Target, 6-carboxy-5,6,7,8-tetrahydropterin synthase from Jeotgalicoccus: MNINDVKPPAEFKYFEEQVTIHKHFSFICDNRIFFSNTAFKDLKNHHYSFSIEISSPVNALGLATDFHLIDKIYDEEIGIKLDNCLLNETLPEMNTTAENISYWLFEELSARLPENDVLLKVTLYENPRQGVTITKQMTLHKFT

Starting binder, a 112-residue nanobody (VHH): EVQLVESGGGLVQAGGSLRLSCVASGITLELYKLAWYRQPPGNERDWVATIYRDTTRYADSVKGRFTVSRDNAKNTLYLQMNSLEPEDTATYYCWDVWEMIWGQGTLVTVSS

Here is the predicted structure of the unmutated complex.
Amino acid sequence: MNINDVKPPAEFKYFEEQVTIHKHFSFICDNRIFFSNTAFKDLKNHHYSFSIEISSPVNALGLATDFHLIDKIYDEEIGIKLDNCLLNETLPEMNTTAENISYWLFEELSARLPENDVLLKVTLYENPRQGVTITKQMTLHKFT
Amino acid sequence: EVQLVESGGGLVQAGGSLRLSCVASGITLELYKLAWYRQPPGNERDWVATIYRDTTRYADSVKGRFTVSRDNAKNTLYLQMNSLEPEDTATYYCWDVWEMIWGQGTLVTVSS
Repeated sequence: MNINDVKPPAEFKYFEEQVTIHKHFSFICDNRIFFSNTAFKDLKNHHYSFSIEISSPVNALGLATDFHLIDKIYDEEIGIKLDNCLLNETLPEMNTTAENISYWLFEELSARLPENDVLLKVTLYENPRQGVTITKQMTLHKFT
Repeated sequence: EVQLVESGGGLVQAGGSLRLSCVASGITLELYKLAWYRQPPGNERDWVATIYRDTTRYADSVKGRFTVSRDNAKNTLYLQMNSLEPEDTATYYCWDVWEMIWGQGTLVTVSS
């Protein structure tokens, strides 16, 4: 049998629970990061990457949320504020640290993902050796 | 135990307005992603609106007519429905996206 002989199964259902799906993104930007009112660091053409973990239901066909839908959300609504941008200009008025960018990513994705999906985690890598993680659970402890 | 209880449904004439409420217990609504769905008679549940923090989103069929909002002091989610049409007739449910919990629903009937 070769792949061209394969027919649809008699029954598609096998696993109908939640899975955790993963996506990885990258962008290049300019960014000024402040360490005090007078001390700062300029990043020029700096490469960031981040990964996300989403809890997604598996449907009757054995499919979770389409990765291309997630790509579309990023490309059209989030990445336009990051890639080839000056982050201090395009992001909210804040110190554009890895910590604050990670939180911003979590909030923007959570607002825009399909209602059957739950964003669990965002991990932003400021370089290959260092990163920051924001989890859904951390956002539930908003005030004391 | 997380619970969501919808109210405010009823009979209304086309062109009229109605406000639905969803009171939550067991969670602080402000911290959660919340949605309204509706199920027309004999049909599947359709997404209507979502609120997360201060971001709202709407299905195309209700944009400009429906408004989702939240009263944090009352731990209550609202759906303001204006310019109602017979096609808006459905049982309306609130949905907690993160807890994956439905309310029991409230029936809205729009007469022509």

The site combined a helical face (Phe106, Glu107, Ser110, Ala111), a loop bearing Glu115, and a C-terminal stretch including Lys136, Leu140 and Lys142. The binder's CDR1 lay mainly against that stretch, CDR2 met the helix and Glu115, and CDR3 reached a patch around Phe106 and Val118. Numbering is sequential along each chain and follows no antibody scheme. All structures and outcomes here were computed, not measured in a lab.

The first mutant was E30D/V97W. Predicted verdict: a greatly impaired binder. Binder Glu30 had formed a salt bridge with target Lys142, while Val97 only grazed target Glu115, Asp117 and Val118. The mutant could not be placed reliably. Aspartate has less reach and tryptophan may have crowded the loop, but their effects were not separated.

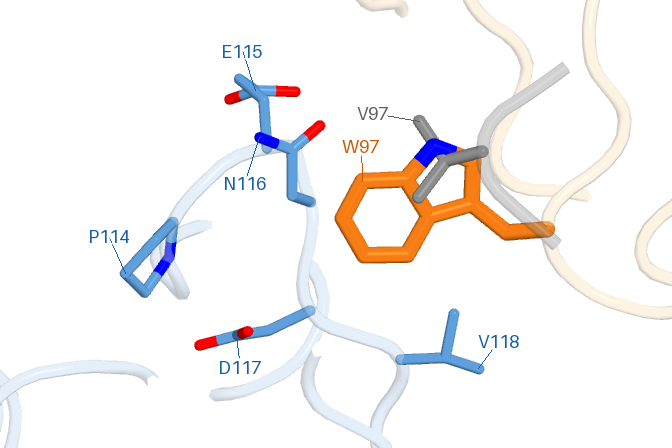
V97W beside target residues Pro114 to Val118, with the old side chain gray, the new one orange and the target blue. These views use one predicted model apiece and draw its polar contacts as dashes; the text goes by what most predictions agree on, which may be fewer bonds.

When the binder took on Y32I/T50H, its predicted engagement was severely impaired. Binder Tyr32 had rested on target Leu140, and Thr50 had hydrogen-bonded to target Glu115. No dependable arrangement emerged. Histidine may have been too bulky to replace that small hydroxyl donor, though losing the ring at 32 could also have mattered.

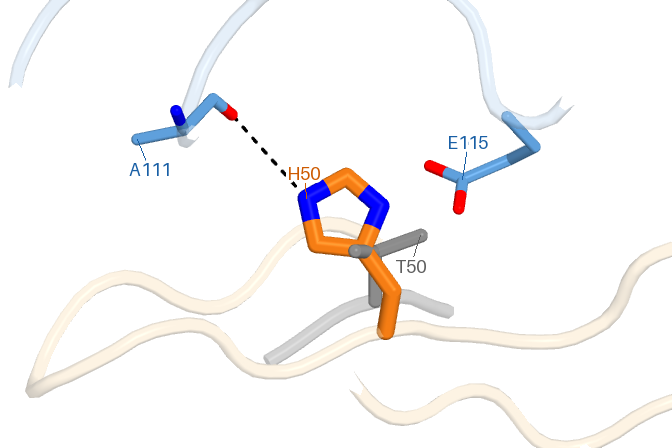
T50H with target Ala111 and Glu115.

Versus the running best, still the starting design, A35D/W98Q was predicted to be a far weaker binder. Binder Trp98 had nestled against target Phe106, Val118, Lys136 and Leu140, and Ala35 had brushed target Glu115. The mutant's position was uncertain. Plausibly, glutamine covered the largely nonpolar patch poorly, aspartate repelled Glu115, or both.

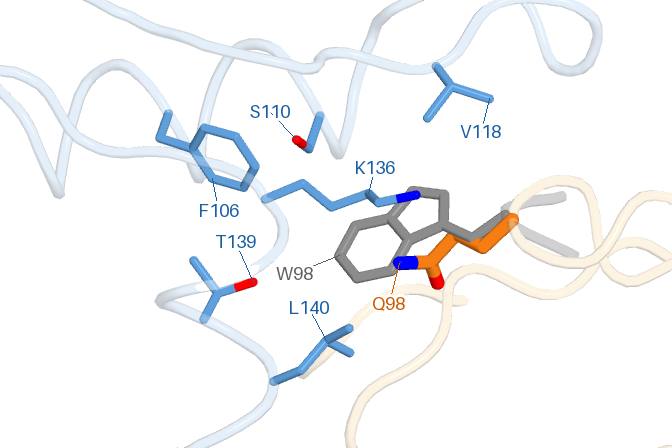
W98Q laid onto the earlier design's pose, among target Phe106, Val118, Lys136 and Leu140.

With T55M, the binder's modelled hold tightened, and this mutant became the running best. Both side chains lay against target Ala111, so the contacts alone did not explain the gain. Methionine, longer and less polar, may have fitted that small hydrophobic surface better.

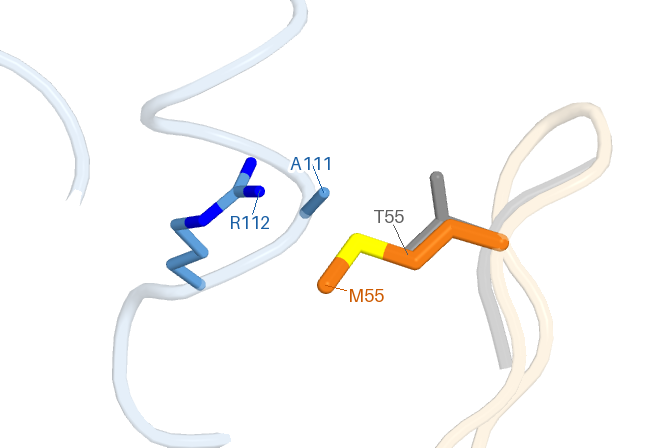
T55M beside target Ala111 and Arg112.

Next came E30G/L31R, and the computed verdict was a much poorer binder. In the new running best, binder Glu30 leaned on target Phe143, and Leu31 on both Leu140 and Phe143. The mutant had no trustworthy placement. Arginine would bring charge to a greasy surface, while glycine could have made CDR1 floppier.

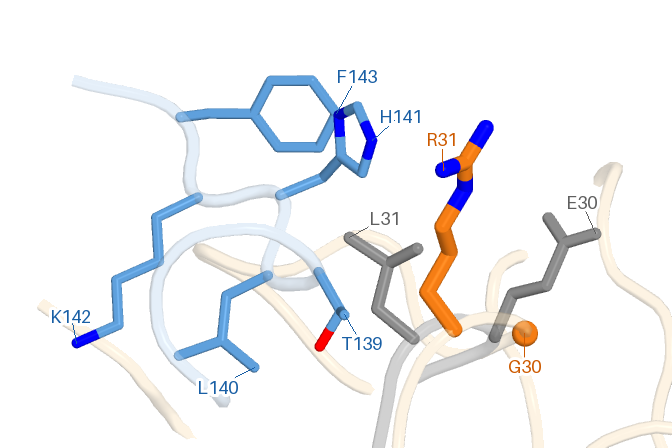
E30G/L31R along target residues Thr139 to Phe143.

When the binder took on E30F, its predicted engagement was about preserved, and the swap was not kept. The glutamate's contact with target Phe143 disappeared, and phenylalanine found no lasting partner. That contact therefore seemed dispensable, pointing to the arginine or to glycine's flexibility in the previous mutant.

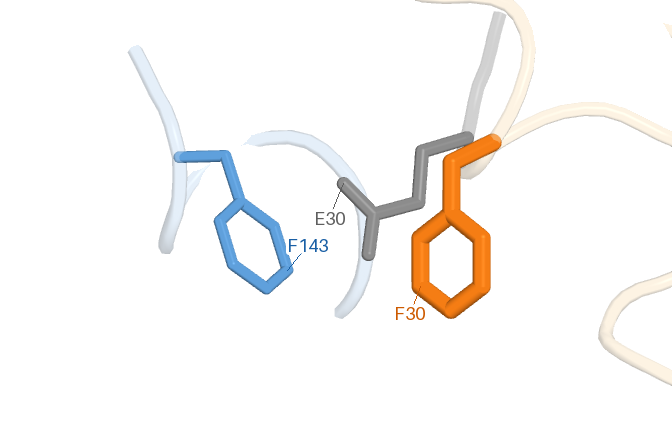
E30F with target Phe143.

Against the running best, T28I/M55T was modelled as much the weaker binder. Binder Ile28 reached target Phe143, where threonine had lacked a stable contact, and the restored Thr55 still met target Ala111. However, binder Leu31 left Phe143, and binder Trp95 and Val97 lost their contacts with target Glu115. Undoing the helpful methionine probably contributed, though the isoleucine's share was unknown.

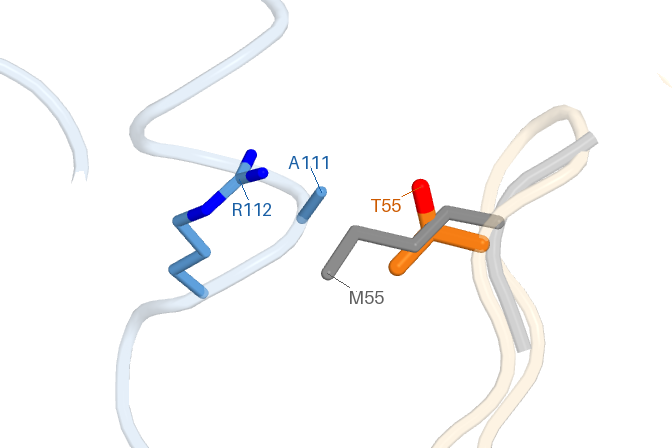
M55T beside target Ala111 and Arg112.

With R53K, the predicted hold loosened. Lysine kept the arginine's salt bridge to target Glu107 and also lay against it. Elsewhere, the hydrogen bonds from binder Tyr52 to Glu107 and from binder Trp95 to the target's Glu115 backbone vanished, as did binder Leu31's contact with target Phe143. Positive charge alone apparently did not replace arginine's broad, hydrogen-bonding tip.

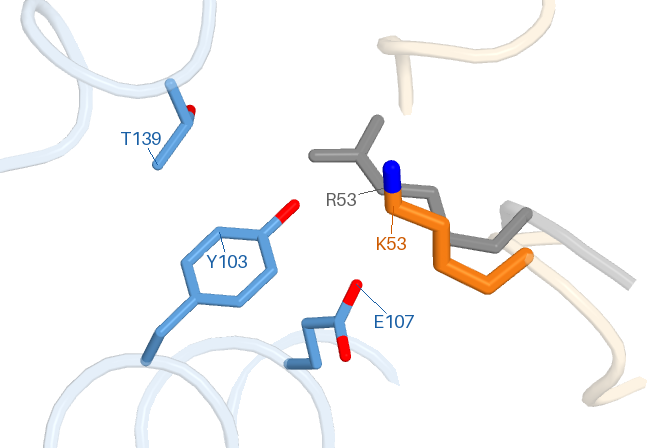
R53K with target Tyr103, Glu107 and Thr139.

For L31R/A35D, the predicted verdict was a badly impaired binder. Binder Leu31 had covered target Leu140 and Phe143, with Ala35 at the edge of target Glu115, and the mutant yielded no credible complex. Both swaps had appeared in earlier poor pairs. Charge on a nonpolar surface and acid beside acid remained reasonable suspects, neither tested alone.

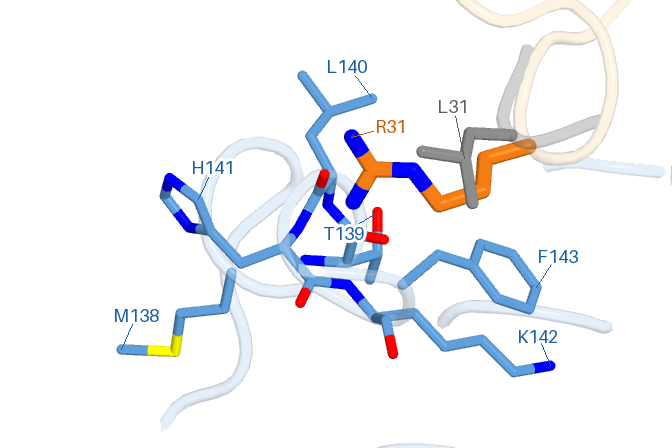
L31R laid onto the earlier design's pose, along target residues Met138 to Phe143.

Once the binder carried Y32F/M55E, its computed engagement fell sharply. Phe32 kept the tyrosine's contact with target Leu140. Binder Glu55 traded packing against target Ala111 for a salt bridge to Arg112, but sat near the like-charged Glu108. Binder Arg57 also abandoned target Glu115 for Glu77, coming close to the positive Arg112. The new salt bridges seemingly did not repay the repulsion and lost contacts.

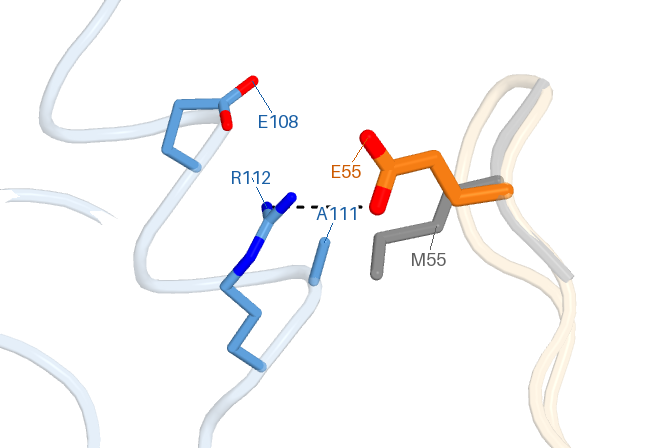
M55E among target Glu108, Ala111 and Arg112.

Compared with the running best, A35T/Y52G was expected to bind far more weakly. Binder Tyr52 had spread across target Glu107, Ser110 and Ala111 and hydrogen-bonded to Glu107, whereas Ala35 scarcely met target Glu115. No clear binding mode remained. Removing the ring probably stripped cover from the helix, although threonine could also have crowded position 35.

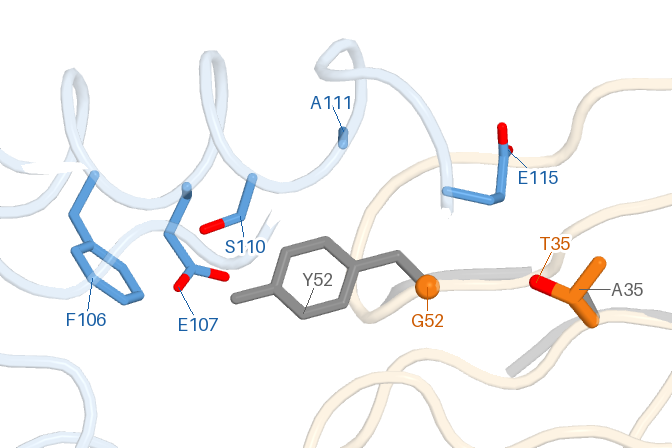
A35T/Y52G laid onto the earlier design's pose, with target Glu107, Ser110, Ala111 and Glu115.

With W98F, the computed hold tightened, and the swap joined T55M in the running best. Phenylalanine kept target Lys136 and Leu140, exchanged Phe106 and Val118 for Ser110, and made a backbone hydrogen bond to Lys136. Binder Arg53 gained a hydrogen bond to target Tyr103, and binder Met100 reached Val118, although the Leu31 contact with target Phe143 and the Tyr52 hydrogen bond to target Glu107 were lost. The smaller ring may have let CDR3 settle closer while remaining hydrophobic.

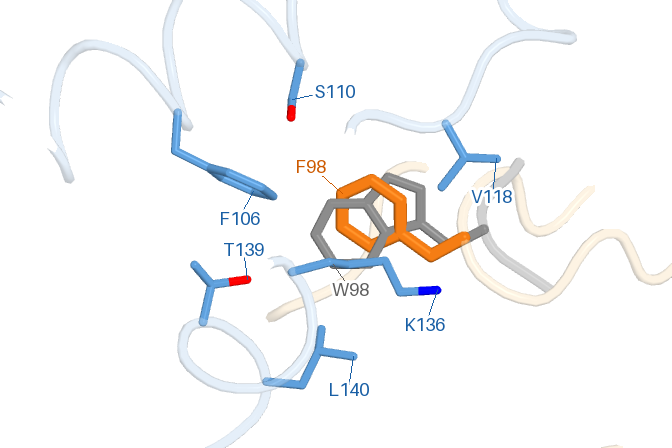
W98F among target Phe106, Ser110, Val118, Lys136 and Leu140.

For R53Y, the modelled verdict was a greatly impaired binder. Binder Arg53 had lain against target Glu107 in a salt bridge and hydrogen-bonded to target Tyr103 and the Thr139 backbone. The mutant could not be positioned with confidence. A rigid, neutral ring presumably could not reproduce that network.

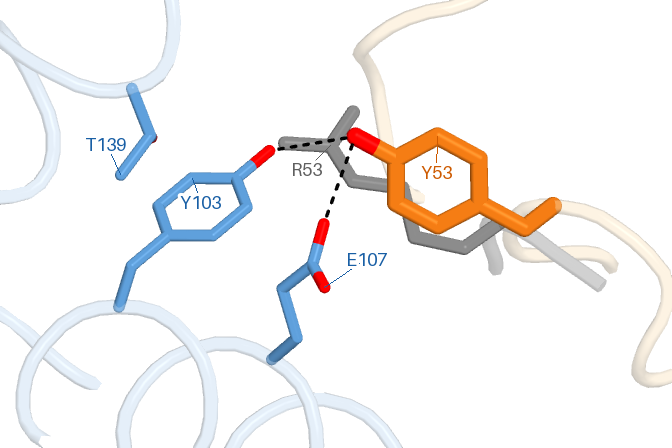
R53Y with target Tyr103, Glu107 and Thr139.

When the binder took on T28I/Y32H, its predicted engagement was enhanced, and both swaps entered the running best. Binder Ile28 rested against target Lys142, where threonine had had no regular partner, and His32 preserved the contact with target Leu140. Packing along the lysine's carbon chain may have helped, but neither swap could be credited alone, and T28I had earlier belonged to a losing pair.

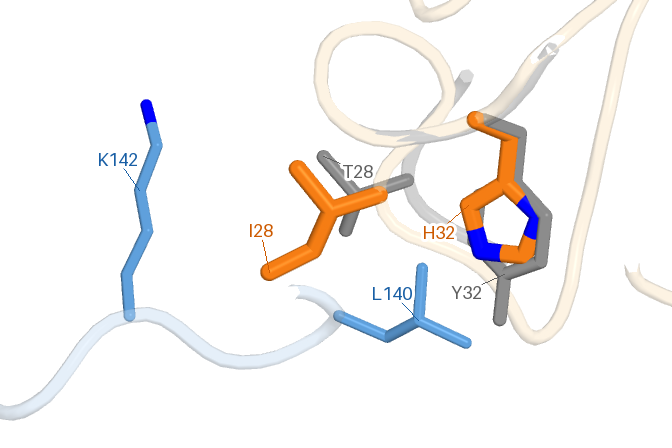
T28I/Y32H beside target Leu140 and Lys142.

Versus the running best, R53G was predicted to be the weaker binder. Glycine gave up the hydrogen bond to target Tyr103 and the salt bridge to Glu107, with nothing steady in return. The penalty was milder than tyrosine's in the preceding background, suggesting that a misfitting ring cost more than a gap.

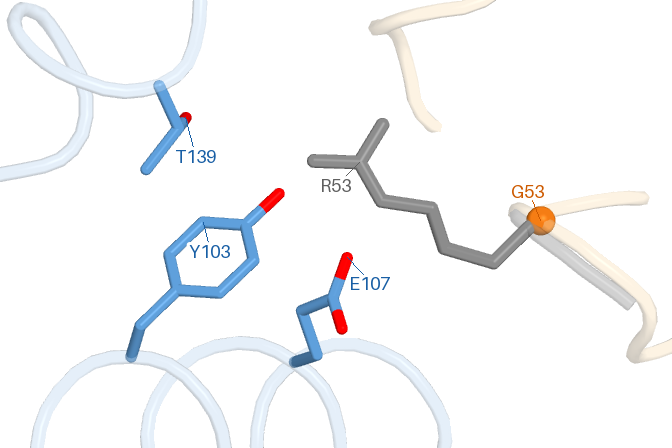
R53G with target Tyr103, Glu107 and Thr139.

With Y52I/E99G, the modelled hold loosened greatly. Binder Tyr52 had covered target Glu107, Ser110 and Ala111, while Glu99 had no consistent target contact. The mutant found no convincing placement. Branched isoleucine may have been a poor substitute for a flat ring, though glycine could also have unsettled CDR3.

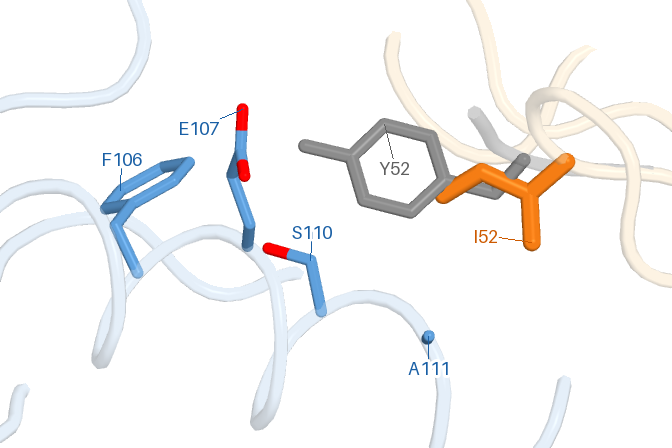
Y52I with target Phe106, Glu107, Ser110 and Ala111.

The overall best design carried T28I/Y32H/T55M/W98F, had a confidently modelled interface, and was predicted to bind far better than the start: EVQLVESGGGLVQAGGSLRLSCVASGIILELHKLAWYRQPPGNERDWVATIYRDMTRYADSVKGRFTVSRDNAKNTLYLQMNSLEPEDTATYYCWDVFEMIWGQGTLVTVSS

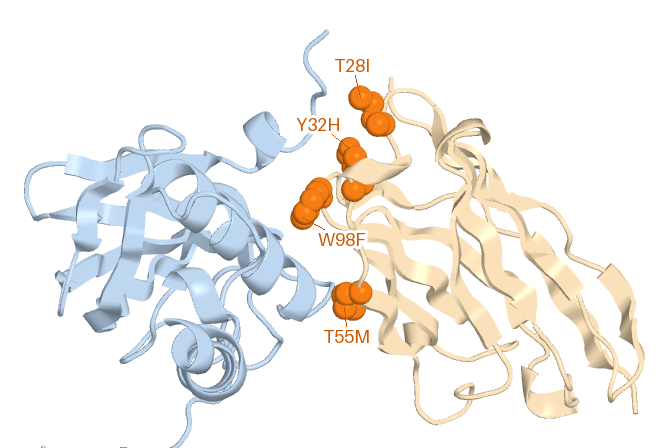
The whole final complex, with the target pale blue, the binder pale orange and the side chains that differ from the start as orange spheres.

Overall, the predictions favored nonpolar packing flanked by polar partners for the target's glutamates. Single swaps gave the clearest preferences: binder position 98 did best with phenylalanine against target Phe106, Ser110, Lys136 and Leu140, position 55 with methionine over Ala111, and position 53 with arginine at Glu107 and Tyr103. Position 30 tolerated phenylalanine. Paired swaps suggested, less firmly, keeping binder Tyr52 on the helix and Leu31 on target Leu140, and taking Ile28 together with His32.

The best model also surrounded target Glu115 with binder Trp47, Thr50, Arg57, Trp95 and Val97, while binder Lys33 hydrogen-bonded to the target backbone at Ser110 and Leu113. The predictions disfavored replacing Arg53, even with lysine. On the evidence of pairs only, they also argued against charge at 31, acids at 35 or 55, added bulk at 50 or 97, and losing the aromatic ring at 52 or 98.